Side-chain changes in a minibinder against a bacterial tRNA methyltransferase

The site posed a problem of mixed chemistry: its helices and loops set aromatic and aliphatic side chains close to charged and polar ones, so a binder had to cover greasy surface without stranding groups that needed hydrogen bonds. The target was a putative tRNA (cytidine(34)-2'-O)-methyltransferase from Bdellovibrionota, and the binder was a helical protein of 83 residues. Every complex was modelled, and every outcome was a prediction from those models rather than a measurement.

Target sequence: MSKDAIFNIVLYAPDIPGNTGSIGRTCIALGARLVLIKPYGFDLSEKAVRRAGLDYWKHVDVAEYENWDEFYQKESPKDEDLFFYTKTAKENHFYGRGYTKGCYLVFGSETKGLPKHIFETFPNRLFCLPMFSEHVRSLNLSNVATAVAYEALRNISY

Starting binder: GLLDFSFEDLHKAYFRFYDEGYRYFLKKFGPKGDYLDFLIYLSIAFNKYLDYLDEDGELDDESFEEFFNSFFDDESFDAFFNQ

The two are predicted to dock like this:
Amino acid sequence: MSKDAIFNIVLYAPDIPGNTGSIGRTCIALGARLVLIKPYGFDLSEKAVRRAGLDYWKHVDVAEYENWDEFYQKESPKDEDLFFYTKTAKENHFYGRGYTKGCYLVFGSETKGLPKHIFETFPNRLFCLPMFSEHVRSLNLSNVATAVAYEALRNISY
Amino acid sequence: GLLDFSFEDLHKAYFRFYDEGYRYFLKKFGPKGDYLDFLIYLSIAFNKYLDYLDEDGELDDESFEEFFNSFFDDESFDAFFNQ
């Protein structure tokens, strides 16, 4: 199942359970895998998920890691398959990129972004996260991650 | 719910939204249109269609046309892009 996923959506230390839940549904629609990297301040136990009305969560192809280093060691991604989306990258738009099957679309914490070592280690893999637009008053992570994921899908499968 | 549909069928629905939506976007904004704005609007529109499908909606031409036309018309575009 995870070997056949079209790509991976990686959420580093997500803060807002509604965004994570919505992105999980997007993964189901895409045939994508969801990767969650701790810490996060919400509970993903079956009881908590059921209480939140996220009955579909049991069907999400999800993997959890304790930290970035565990993820990186176990997944062993190639640099060209890593795409980091950040508000501080102003010029690298997410469209028209070389997305491939099995690549990793990495999004940071809604409030804290990506950890500093990512910017130092992967300076050439940072892409624009369009959380603010002249024409769009406010975007949440779920909307932006979805736009990025569908563009990746189109580049791989269209 | 969404599990009633193959991801291949959901992908085809997205590609159709993309193709028809981009034609509309080019007609309305021409070469001066912002492609990023198109992609953001498209993803929002398709997410609403996914919400419908996940709430026991049917994946067919009638529902596609209903949702597509509710987002890709002049009034909806003008409201979203501030005319």

Each candidate was made from the template, meaning the best design so far, initially the starting binder. All changes were in the binder.

Candidate 1 combined p.Tyr14Gln in helix 1 with p.Tyr35Glu in helix 2. Tyr14 had rested against target Tyr150, while Tyr35 had touched target Tyr95 and hydrogen-bonded to target Arg154. The variant was predicted to be strongly destabilizing for binding. No reliable pose emerged, although losing aromatic surface on both helices was a plausible cause.

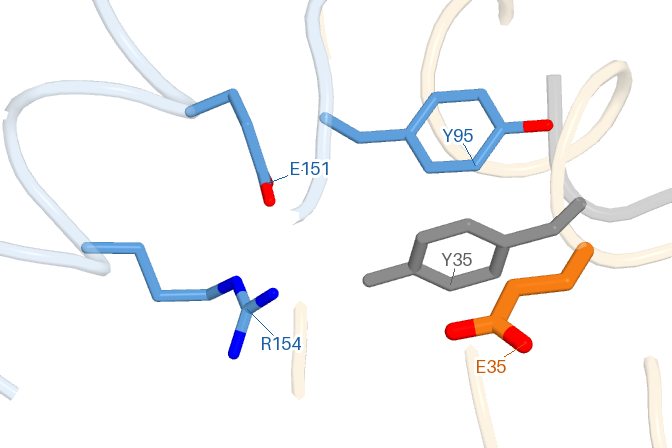
The p.Tyr35Glu change laid onto the template's pose, with the old side chain gray, the new one orange, and target Tyr95, Glu151 and Arg154 blue. Each close-up shows one of several predicted models, with close polar atoms joined by dashes; the text follows the consensus of the predictions, so the two can differ.

Candidate 2 carried p.Tyr14Met and p.Asp19Thr in helix 1, replacing the ring against target Tyr150 and a hydrogen-bond partner of target Tyr158. The computed consequence for complex formation was a large loss. The binder could not be placed with confidence. Flexible methionine may have replaced the ring poorly, or threonine may have missed the bond.

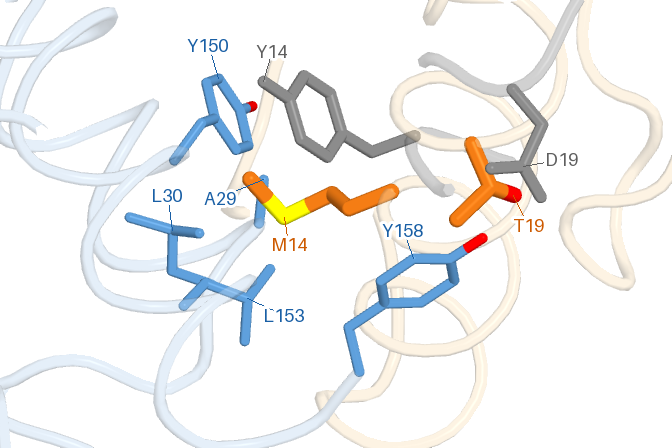
The p.Tyr14Met and p.Asp19Thr changes laid onto the template's pose, near target Tyr150, Leu153 and Tyr158.

Candidate 3 introduced p.Phe15Val in helix 1 and p.Phe46Val in helix 2. Phe15 had spanned target Leu153, Arg154, Ser157 and Tyr158, and Phe46 had met target Tyr150. The verdict was greatly reduced predicted binding. Val46 still reached Tyr150, but Val15 only grazed Leu153 and Tyr158. Despite new contacts along helix 2, binder His11 and Asp19 lost their hydrogen bonds, suggesting that helix 1 had loosened.

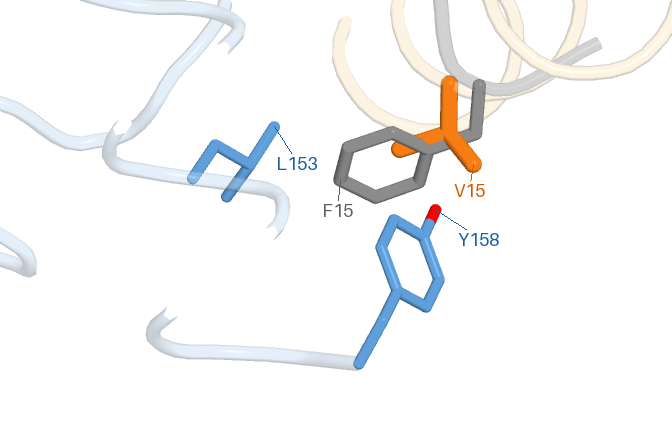
The p.Phe15Val change beside target Leu153 and Tyr158, with the old binder laid onto the new pose.

Candidate 4 paired p.Phe7Leu in helix 1 with p.Leu36Phe in helix 2. Phe7 had touched target Leu30 and Gly31, and Leu36 had touched target Phe94 and Pro130. Taken together, the changes appeared to favor binding in the model, and this became the template. Leu7 kept only Gly31, Phe36 added target Tyr95, and binder Leu39 reached target Glu151. The larger ring may have suited the aromatic loop, though neither change was tested alone.

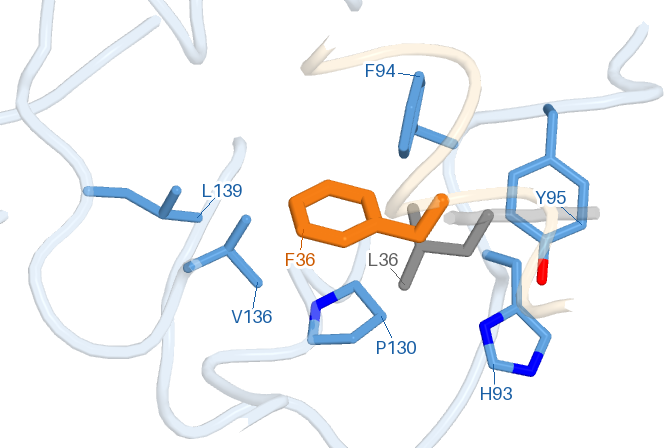
The p.Leu36Phe change among target Phe94, Tyr95, Pro130 and Leu139.

Candidate 5 brought p.Leu10Lys and p.His11Asp into helix 1. Leu10 had brushed target Ala29, while His11 had lain against target Leu30 and Leu153 and hydrogen-bonded to the Leu30 backbone. Predicted affinity declined steeply from the template. There was no dependable pose, but burying charges against this nonpolar patch was probably costly.

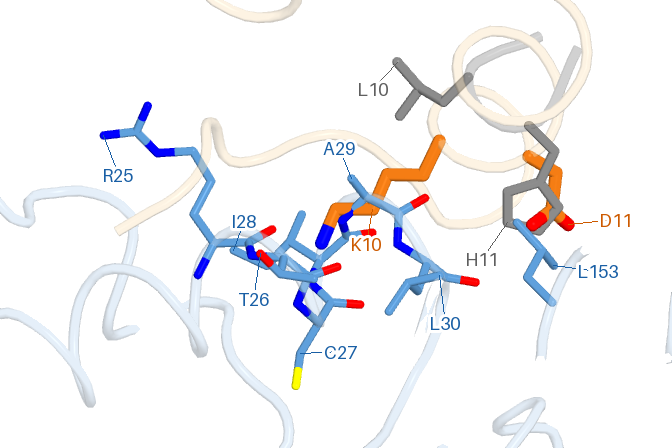
The p.Leu10Lys and p.His11Asp changes laid onto the template's pose, near target Ala29, Leu30 and Leu153.

Candidate 6 contained p.Phe15Tyr and, in helix 2, p.Ile40Val. Phe15 had covered target Leu153, Arg154, Ser157 and Tyr158, and Ile40 had touched target Leu139. The pair left predicted binding about unchanged and was not kept. Tyr15 retained Leu153 and Arg154, Val40 met target Pro130 instead, and binder Ser43 bonded to the backbone of target Asn143. Preserving aromatic and aliphatic character seemed sufficient.

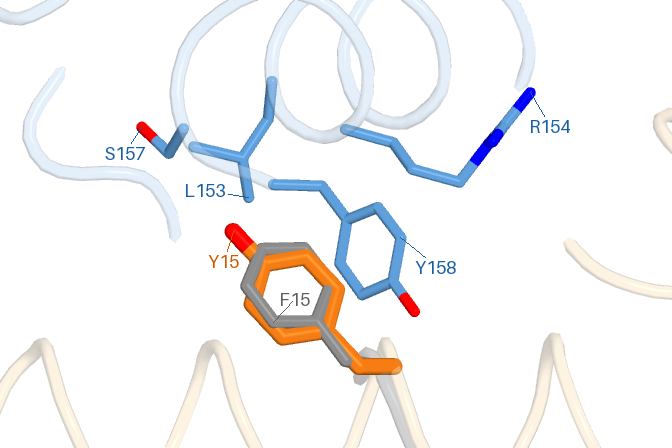
The p.Phe15Tyr change with target Leu153, Arg154, Ser157 and Tyr158.

Candidate 7 joined p.Asp37Lys in helix 2 to p.Phe81Val in helix 4. Asp37 had hydrogen-bonded to target Ser133, and the Phe81 backbone to target His135. The variant was computed to be roughly neutral for binding, so the template stayed. Lys37 leaned on target Val136, which binder Phe80 released. Val81 made no lasting contact, and binder Leu39 left target Glu151. The original contacts with this loop were apparently dispensable or replaceable.

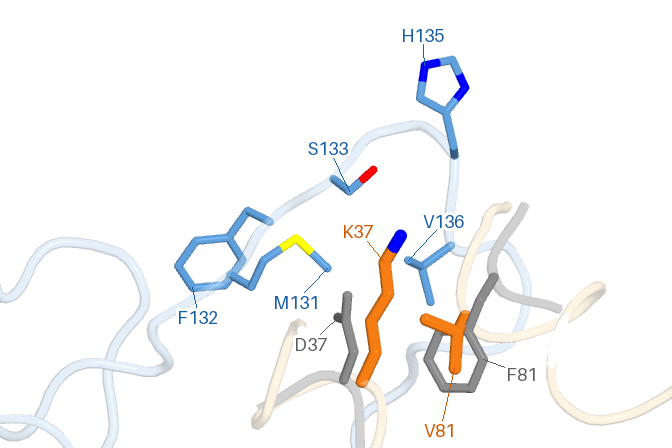
The p.Asp37Lys and p.Phe81Val changes near target Ser133, His135 and Val136.

Candidate 8 carried p.Asn47Gln in helix 2 and p.Phe80Tyr in helix 4. Asn47 had only skimmed target Arg25, Thr26 and Thr146, and Phe80 had rested on target Val136. The predicted effect on complex formation was a gain, making this the template. Gln47 hydrogen-bonded to target Ser22, Ser142, Asn143 and Thr146, while Tyr80 stayed on Val136. Binder Ser43 also bonded to the Asn143 backbone, and binder Asp54 met Arg25. An extra methylene probably let the amide reach the polar cluster, although Tyr80 may have contributed.

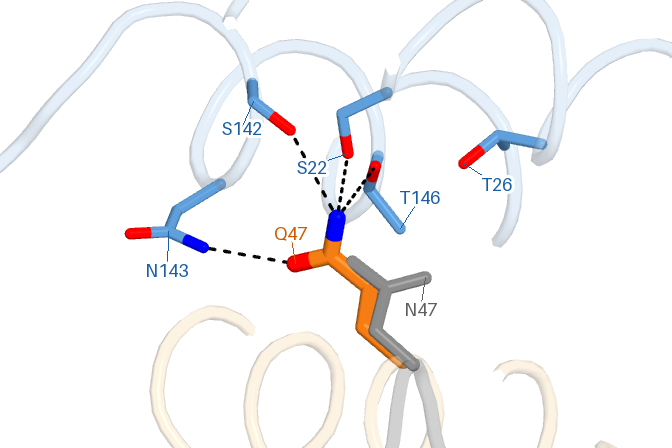
The p.Asn47Gln change among target Ser22, Thr26, Ser142, Asn143 and Thr146.

Candidate 9 placed p.Tyr35Gln and p.Leu39Asn in helix 2. Tyr35 had engaged target Tyr95 and Arg154, and Leu39 had sat against target Phe94, Tyr95 and Glu151. The modelled verdict was sharply reduced binding. Gln35 kept Tyr95 but lost the Arg154 hydrogen bond, and Asn39 scarcely reached target Ala147. Amides likely made poor substitutes beside the target's aromatic rings.

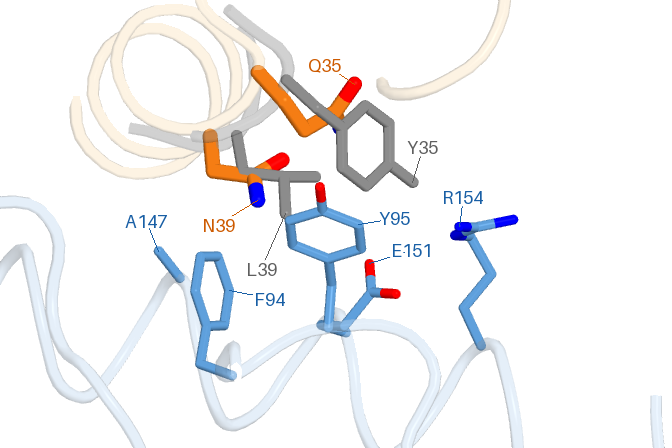
The p.Tyr35Gln and p.Leu39Asn changes with target Phe94, Tyr95, Ala147, Glu151 and Arg154.

Candidate 10 combined p.Glu20Lys in helix 1 with p.Ser43Val in helix 2. Glu20 had lacked any persistent target contact, whereas Ser43 had touched target Thr146 and Ala147 and bonded to the backbone of target Asn143. Together they appeared binding-neutral in the prediction and were set aside. Lys20 remained unengaged, and Val43 traded the hydrogen bond for contact with target Tyr150. Added packing perhaps offset that loss and others, including binder Gln47's bond to target Ser22.

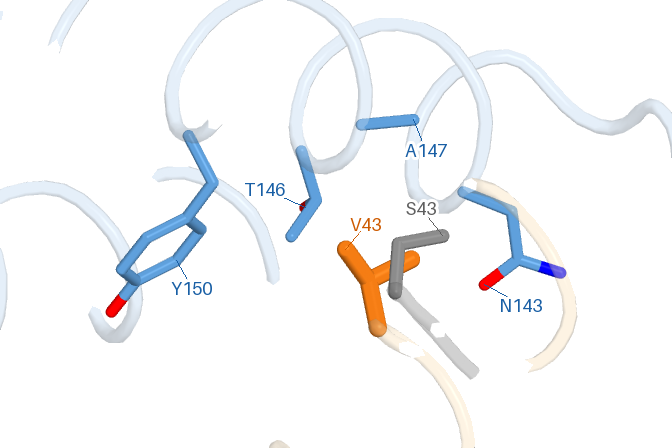
The p.Ser43Val change beside target Asn143, Thr146, Ala147 and Tyr150.

Candidate 11 introduced p.Phe36Ile and p.Ile40Met. Phe36 had contacted target Phe94, Pro130 and Leu139, and Ile40 had contacted target Leu139 and Val144. Predicted affinity showed no real departure from the template, which was retained. Ile36 lay against target Phe94 and Tyr95, while Met40 spread across target Pro130, Leu139, Val144 and Ala147. The longer methionine seemed to cover surface that the ring had vacated.

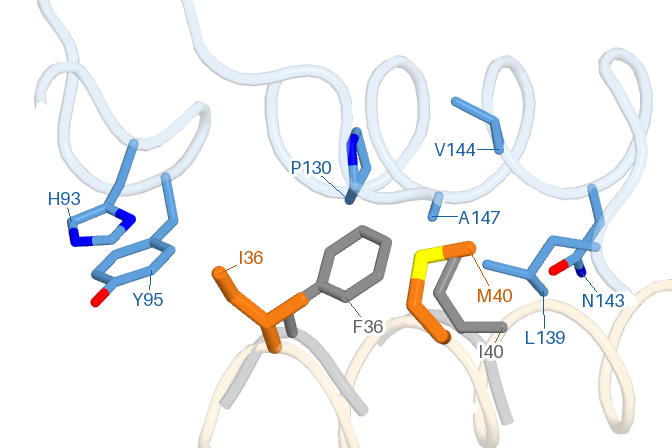
The p.Phe36Ile and p.Ile40Met changes among target Tyr95, Pro130, Leu139, Val144 and Ala147.

Candidate 12 put p.Gln47Phe and p.Asp51Gly into helix 2. Gln47 had bonded to the polar cluster around target Asn143, and Asp51 had formed a salt bridge with target Arg25. The pair was predicted to weaken binding severely. Phe47 settled against target Arg25, Ala29 and Tyr150, and Gly51 held no stable contact. The ring's packing apparently could not repay the lost polar interactions, and glycine may also have destabilized the helix.

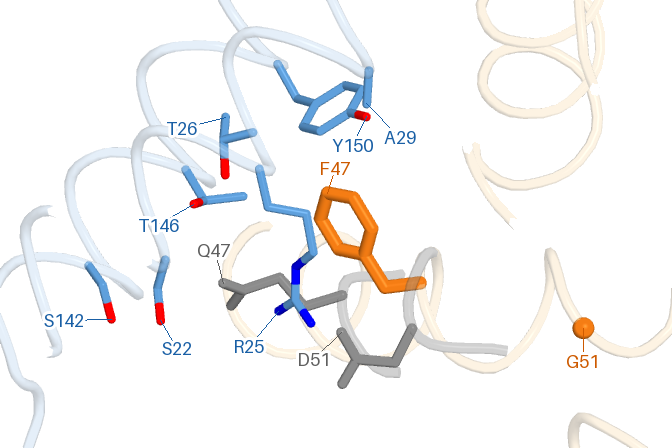
The p.Gln47Phe and p.Asp51Gly changes with target Ser22, Arg25, Ala29, Thr146 and Tyr150.

Candidate 13 contained p.Leu39Met and p.Phe46Tyr. Leu39 had touched target Phe94, Tyr95 and Glu151, and Phe46 had touched target Tyr150. The variant was computed to be destabilizing for binding. Met39 contacted target Ala147 and Glu151 but left the aromatic pair, while Tyr46 stayed on Tyr150. Branched leucine probably fitted those rings better, though a cost from the new hydroxyl could not be excluded.

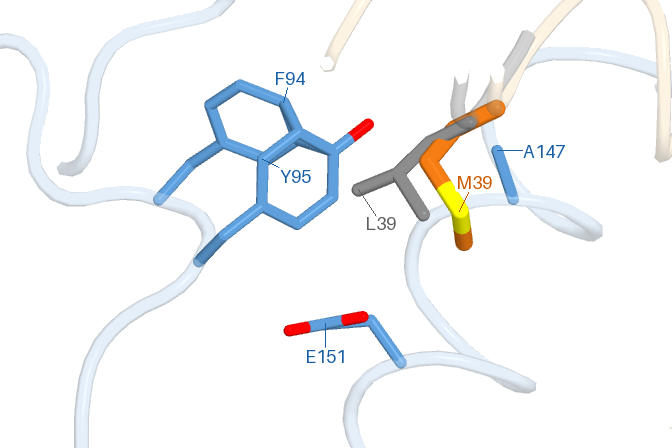
The p.Leu39Met change near target Phe94, Tyr95, Ala147 and Glu151.

Candidate 14 paired p.Tyr14Asp with p.Gln47His, replacing the ring on target Tyr150 and the amide in the target's polar cluster. The expected consequence for complex formation was a large loss. Asp14 touched Tyr150 and formed a salt bridge with target Arg154, but His47 only brushed target Ser22, Thr26 and Thr146. The pose shifted, and binder Asp19 and Tyr35 lost their hydrogen bonds. The new charge pair may have competed with Tyr35 for Arg154, while histidine seemed unable to reproduce glutamine's geometry.

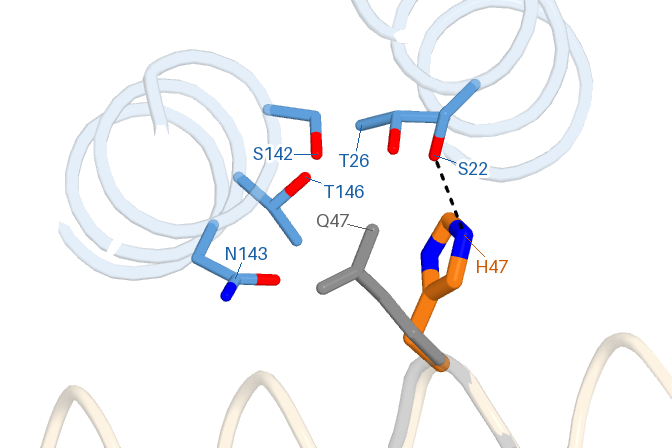
The p.Gln47His change among target Ser22, Thr26, Ser142, Asn143 and Thr146.

Candidate 15 carried p.Tyr14Phe and p.Asp37Tyr. Tyr14 had rested on target Tyr150, and Asp37 had bonded to target Ser133. The verdict was much reduced predicted binding. Phe14 touched target Tyr150 and Leu153, and Tyr37 touched target Ser133 and Val136. Binder Leu3, Phe15 and Phe36 lost target Ile28, Arg154 and Leu139, respectively. These contacts did not clearly explain so large a drop. Since lysine had been tolerated at position 37, tyrosine's bulk there or the missing hydroxyl at position 14 seemed likelier causes than the lost Ser133 bond.

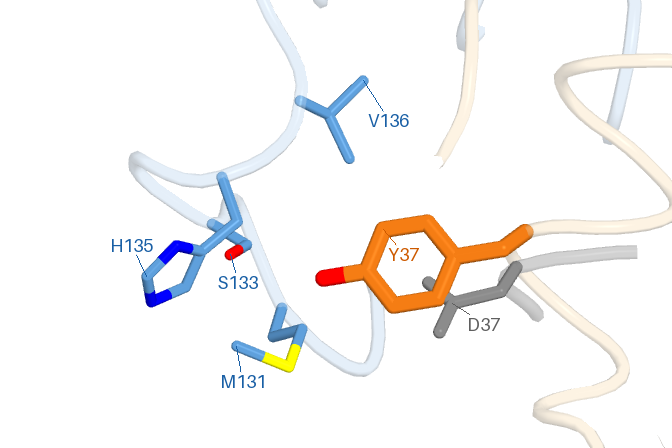
The p.Asp37Tyr change beside target Met131, Ser133, His135 and Val136.

The best design overall was candidate 8, carrying p.Phe7Leu, p.Leu36Phe, p.Asn47Gln and p.Phe80Tyr. It was predicted to bind far better than the starting binder, with a confidently modelled interface.

Final binder: GLLDFSLEDLHKAYFRFYDEGYRYFLKKFGPKGDYFDFLIYLSIAFQKYLDYLDEDGELDDESFEEFFNSFFDDESFDAYFNQ

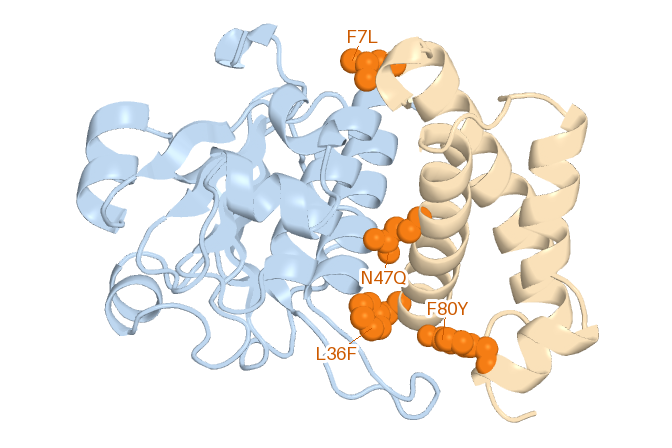
The final complex, with the target pale blue, the binder pale orange, and side chains differing from the start as orange spheres.

The predictions favored an interface carried mainly by binder helices 1 and 2, although paired changes left each position's role an inference. In helix 1, they favored Leu10 and His11 against target Ala29 and Leu30, tyrosine at position 14 against target Tyr150, and an aromatic ring at 15 against target Leu153 and Arg154. In helix 2, they favored Tyr35 and Leu39 beside the target's Phe94 and Tyr95 patch, hydrophobic side chains sharing the surface at 36 and 40, serine or valine at 43, and phenylalanine at 46. The preferred polar residues were Gln47, reaching target Ser22, Ser142, Asn143 and Thr146, and Asp51, opposite target Arg25. Binder positions 20 and 81 appeared permissive. The predictions argued against charges at 10 and 11, replacing Tyr14, shrinking the rings at 15 and 46 together, nonaromatic polar residues at 35 and 39, and rings at 47.